Nanobody design against RuvA

The target is the Holliday junction branch migration complex subunit RuvA, from Bacteria candidate phyla: MNSFIKGALIQKNPANVIVENNGMGYMLRISLSSYDMLPSSGENVTLYTFLSIKNEEVSIYGFSTEKEKALFLKLIEIPKVGPKTALSVFNAMTPGEFENAILIRNSSMIAKARGISKKIAETIILELSGRLSVDGMRITNDAYEALLALGFNQKDIDSVMKEVMETVEDKNDMESIVREALKRLR

The starting nanobody, numbered sequentially along its chain: QVQLQESGGGLVQAGGSLRLSCTTSGLTSNIYLISWFRQAPGEEREFVGAIAVAVDWTDYADSVKGRFTISRDNAKNTFYLQMNSLKTEDTAVYYCAAAEKGKGRGLYYADYWGQGTQVTVSS

All structures and outcomes here are computed predictions, and none is measured.

1. With Y32W and L33E in CDR1, D59E in CDR2 and L107I in CDR3, the design underperforms the start badly in silico. Originally, binder Tyr32, Leu33 and Leu107 gather around target Leu32, while binder Asp59 forms a salt bridge with target Arg114. The variant has no reliable placement. A charge beside a hydrophobic patch is plausibly costly, but the changes cannot be separated.

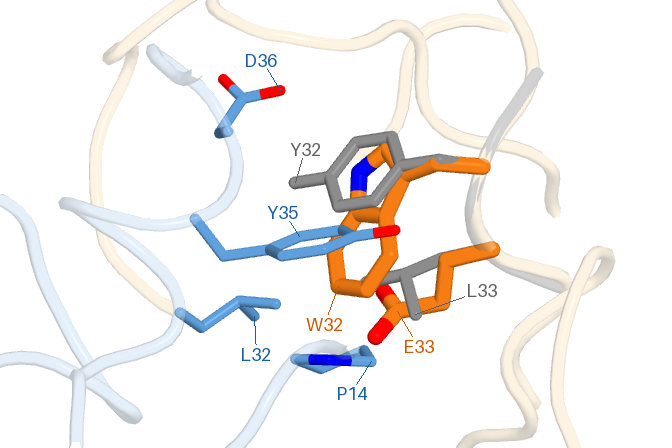
Y32W and L33E overlaid on the earlier pose near target Pro14, Leu32, Tyr35 and Asp36, with old side chains gray, new ones orange and target residues blue. These views use one predicted model apiece and draw its polar contacts as dashes; some don't hold up in repeat predictions, and the text doesn't count them.

2. Combining W57Y in CDR2 with G104P, R105Y and G106Y in CDR3 makes the modelled interface deteriorate sharply. In the start, binder Trp57 rests against target Pro14, the Gly104 backbone hydrogen-bonds to target Asp36, and Arg105 and Gly106 only graze the surface. Proline lacks a backbone NH and stiffens the loop, which may help explain why no dependable pose emerges.

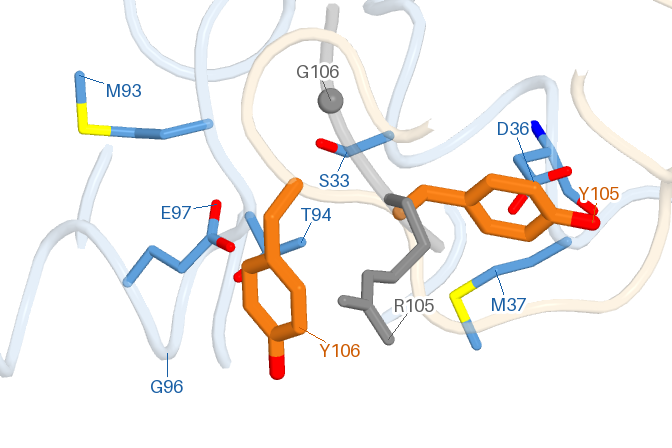
R105Y and G106Y overlaid on the earlier pose near target Ser33, Asp36, Thr94 and Glu97.

3. Y32L and L33Q in CDR1, together with E100D and L107I in CDR3, come out far behind in the prediction. Binder Glu100 has little contact to lose, but the other replaced residues all touch target Leu32, and the Leu107 backbone also bonds to target Asn91. Docking becomes uncertain, perhaps because this patch loses both an aromatic ring and nonpolar cover.

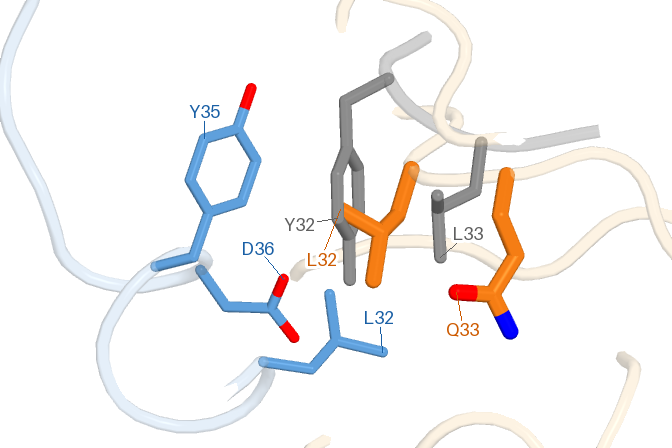
Y32L and L33Q near target Leu32, Tyr35 and Asp36.

4. The CDR3 changes A99R, G104N, R105Q and G106Y are predicted to strengthen binding, and this design becomes the running best. Where binder Ala99 makes no lasting contact, Arg99 lies along target Leu32 and forms a salt bridge with Asp36, suiting neighboring nonpolar and acidic groups. Binder Asn104 trades the bond to Asp36 for contact with target Thr94, and Gln105 stays peripheral. Binder Tyr106 meets target Glu97 and Lys162, with a backbone hydrogen bond to Glu97. The pose also shifts: binder Tyr32 and Leu33 reach target Pro14, and framework Phe47 reaches Arg114. Binder Val55 leaves target Asn13, while Asp62 loses its salt bridge to Arg114 and Lys65 moves clear of that like charge. The gain belongs to the whole set.

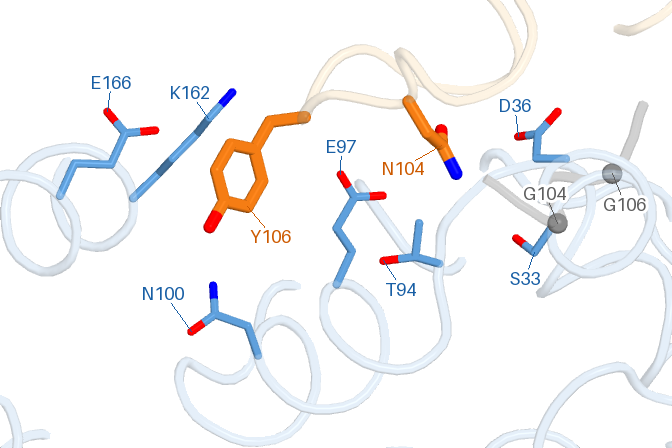
G106Y and G104N near target Asp36, Thr94, Glu97 and Lys162, with the old binder overlaid on the new pose.

5. W57M in CDR2 plus R99W in CDR3 is predicted to impair binding severely. In the running best, binder Trp57 spreads across target Asn13, Pro14 and Ala15, and Arg99 pairs with target Asp36. Methionine has no flat ring and tryptophan no positive charge, so either loss could account for the unresolved pose.

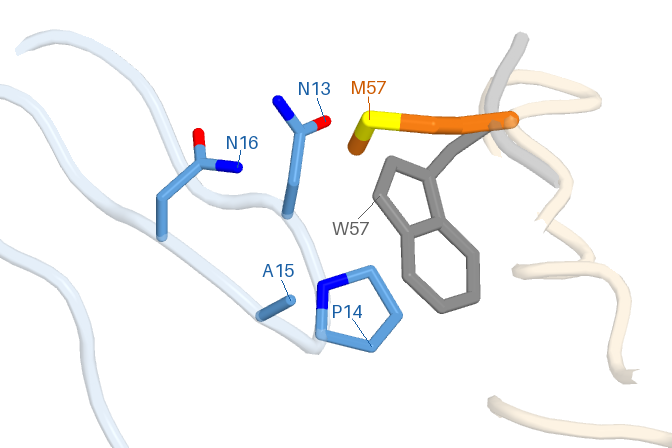
W57M overlaid on the earlier pose near target Asn13, Pro14 and Ala15.

6. D59K alone, in CDR2, underperforms the running best by a wide margin in silico. The change replaces the acidic partner of target Arg114 with another positive group, and the nanobody no longer docks convincingly. With nothing else altered, position 59 clearly matters to the prediction, most likely through that salt bridge.

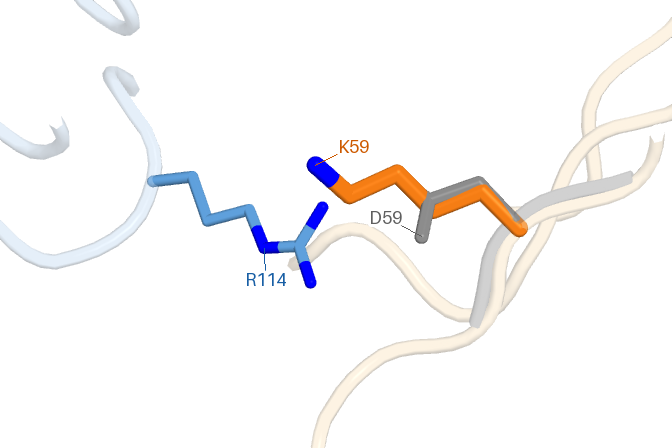
D59K overlaid on the earlier pose beside target Arg114.

7. With G102R and Y108I in CDR3, the modelled interface deteriorates greatly. Binder position 102 only brushes target Asp36 before and after, so the arginine finds no salt bridge. Binder Tyr108 lies against target Lys112, whereas Ile108 merely skims Ala92. Losing a ring alongside the lysine's long side chain is the likelier cost, though it is not tested alone.

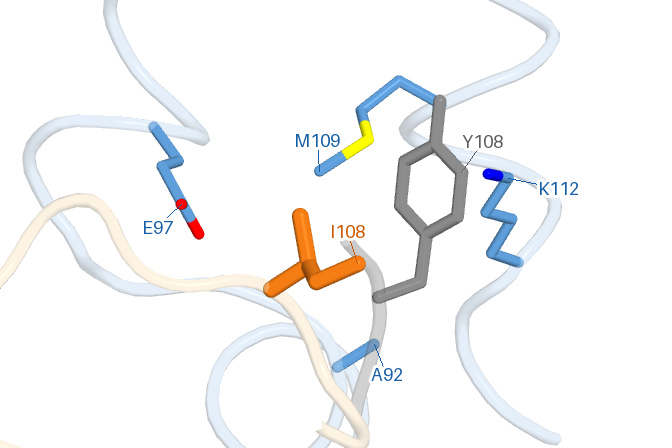
Y108I near target Ala92, Glu97, Met109 and Lys112.

8. The design carrying W57L in CDR2 and Y106V in CDR3 comes out far behind in the prediction. It gives up the binder rings that meet target Pro14 at one site and Glu97 and Lys162 at another, and its placement is unreliable. Smaller aliphatic side chains stay hydrophobic but probably cover too little surface.

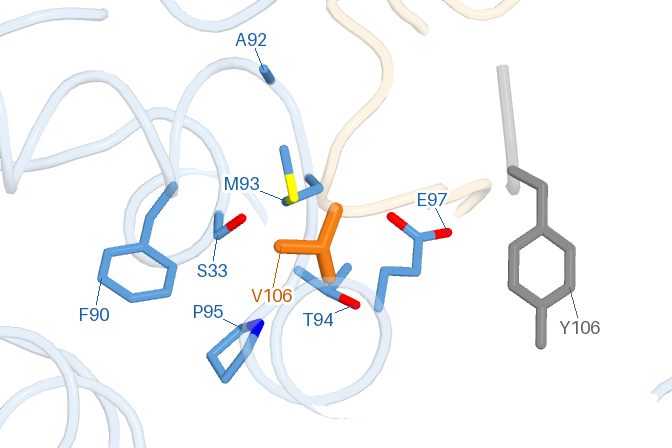
Y106V overlaid on the earlier pose near target Ala92, Thr94 and Glu97.

9. Pairing W57Y in CDR2 with N104P in CDR3 is predicted to weaken binding drastically. Binder Trp57 covers the target's Asn13 to Ala15 stretch and Asn104 touches Thr94, but the variant yields no trustworthy pose. As in design 2, a smaller ring at 57 accompanies proline at 104, so either could be responsible.

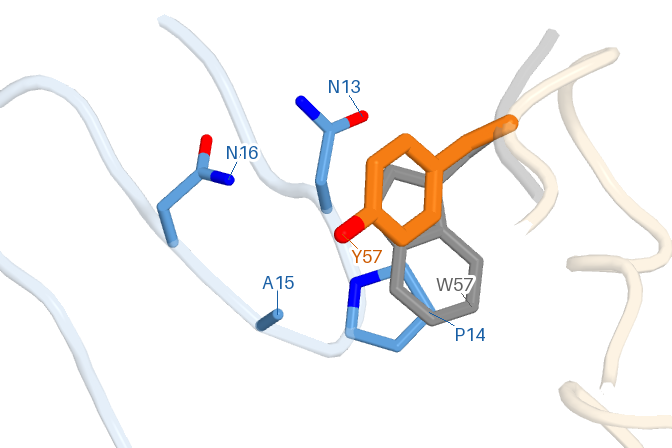
W57Y overlaid on the earlier pose near target Asn13, Pro14 and Ala15.

10. Y106K and Y109I, both in CDR3, underperform heavily in silico. Binder Lys106 might be expected to pair with target Glu97, yet it hardly reaches it, and the tyrosine's backbone bond and Lys162 contact disappear. Binder Ile109 still touches target Ala92 but loses Tyr109's backbone hydrogen bond to it, along with contacts to Leu32 and Asn91. The loop appears less well seated.

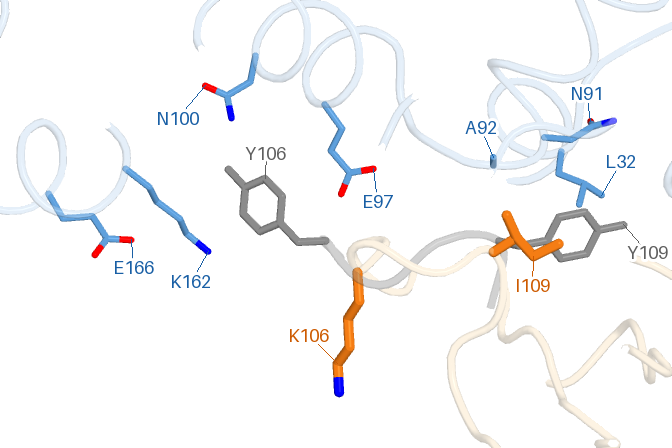
Y106K and Y109I near target Leu32, Asn91, Ala92, Glu97 and Lys162.

11. With A54D in CDR2, the modelled interface improves, and the change joins the running best. Neither alanine nor aspartate makes steady contact with the target, although neighboring binder Val55 regains its contact with target Asn13. A subtle adjustment of the loop is possible, but direct contacts do not explain the gain.

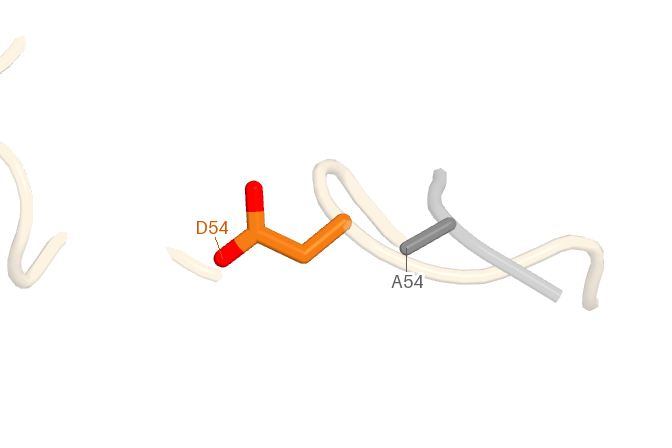
A54D, with no target residue close enough to be drawn.

12. L107G and Y109G in CDR3 come out ahead in the prediction, and both are carried forward. Binder position 107 is marginal with either residue. Gly109 gives up the tyrosine's contacts with target Leu32 and Asn91 but keeps the backbone hydrogen bond to Ala92. Set beside design 10, this suggests that the bond matters more than side-chain bulk, and that the glycines may let the loop settle more easily.

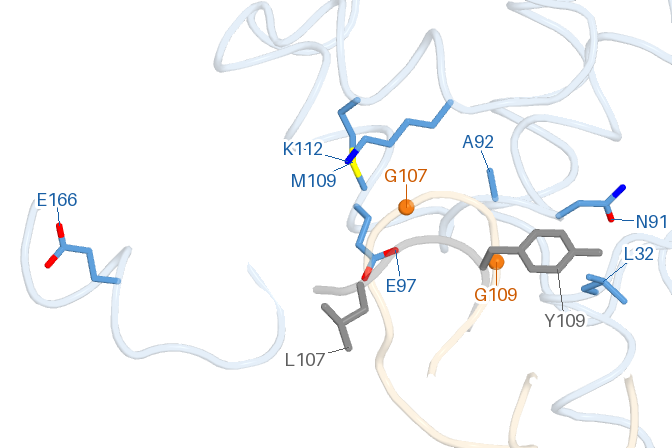
Y109G and L107G near target Leu32, Asn91, Ala92 and Lys112.

13. Y32R in CDR1 with Y108L in CDR3 is predicted to impair binding greatly. Binder Arg32 keeps contact with target Tyr35 and turns the hydrogen bond to Asp36 into a salt bridge, but loses Pro14. Binder Leu108 scarcely meets target Lys112 and lacks the backbone bond that Tyr108 now makes to Ala92. The lost contacts seem to outweigh both the new salt bridge and the relief of a like-charge approach between binder Lys101 and target Lys12.

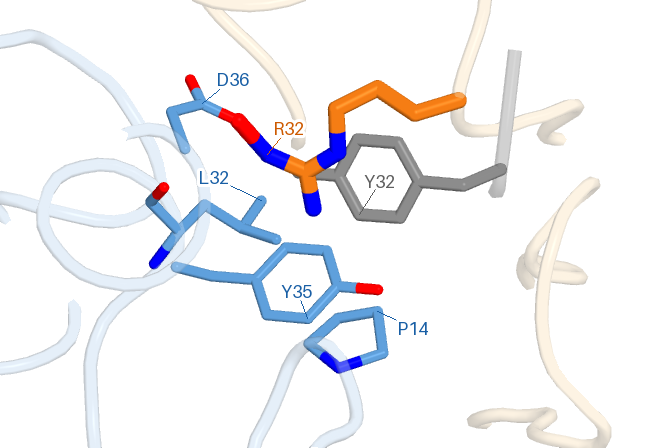
Y32R near target Pro14, Leu32, Tyr35 and Asp36.

14. Under W57Q in CDR2 and R99T, Q105N and Y106V in CDR3, the modelled interface deteriorates steeply. Binder Gln105 and Tyr106 make only glancing contacts in the running best. The likelier reasons that no credible pose remains are the loss of the ring over target Pro14 and of the salt bridge to target Asp36.

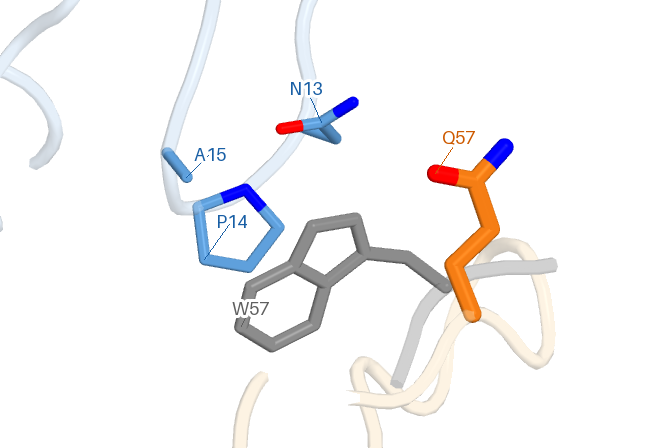
W57Q overlaid on the earlier pose near target Asn13, Pro14 and Ala15.

15. Y106L and G109P in CDR3 together come out far behind in the prediction. Binder Leu106 actually sits more closely against target Glu97 and Met109 than the tyrosine does. Binder Pro109, however, loses the backbone hydrogen bond to target Ala92 and only grazes Leu32 and Asn91. Proline's missing NH and rigid ring make it the more probable cause.

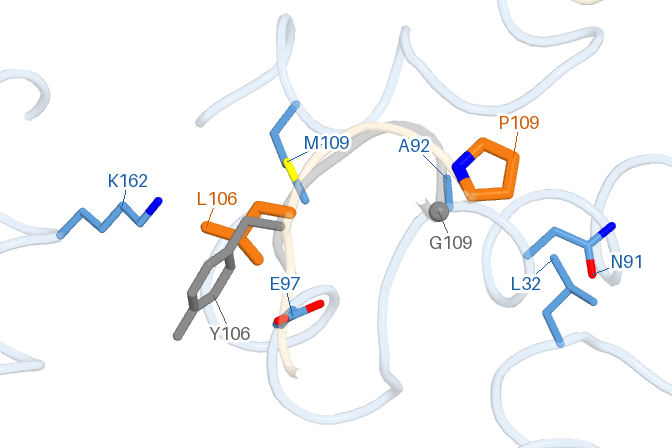
Y106L and G109P near target Leu32, Asn91, Ala92, Glu97 and Met109.

The overall best is design 12, which carries A54D, A99R, G104N, R105Q, G106Y, L107G and Y109G. It far outperforms the start in silico, and its interface is modelled with confidence: QVQLQESGGGLVQAGGSLRLSCTTSGLTSNIYLISWFRQAPGEEREFVGAIAVDVDWTDYADSVKGRFTISRDNAKNTFYLQMNSLKTEDTAVYYCAAREKGKNQYGYGADYWGQGTQVTVSS

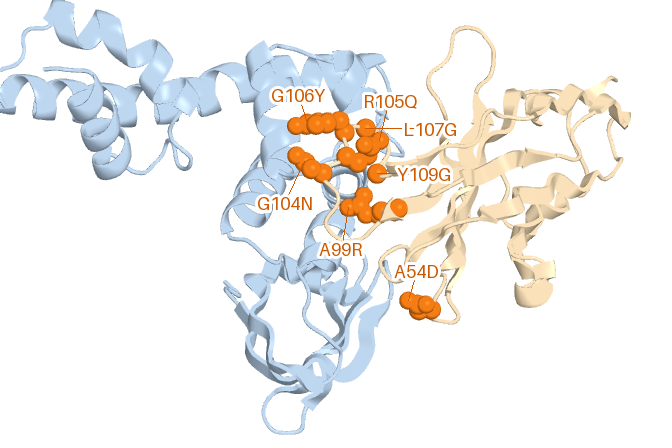
The whole final complex, with the target pale blue, the binder pale orange and side chains that differ from the start as orange spheres.

Against RuvA, the predictions favor broad nonpolar cover around target Pro14 and Leu32, flanked by complementary charges. Binder Trp57 spans target Asn13 to Ala15, supported by Ala52 and Val55. Binder Leu33 bridges target Pro14 and Leu32, while Tyr32 touches Pro14 and Tyr35 and hydrogen-bonds to Asp36. Target Asp36 also suits a long basic side chain at binder position 99. Target Arg114 suits aspartate at 59, with Phe47 and the Tyr60 backbone alongside. In CDR3, the models favor tyrosine at 108 against target Lys112, glycines at 107 and 109, and backbone hydrogen bonds from 108 and 109 to target Ala92.

The clearest thing to avoid is a positive charge at 59. The predictions also disfavor replacing Trp57, Tyr32, Leu33, Arg99, Tyr106 or Tyr108, or placing proline at 104 or 109, although each of those changes is seen only in combination with others.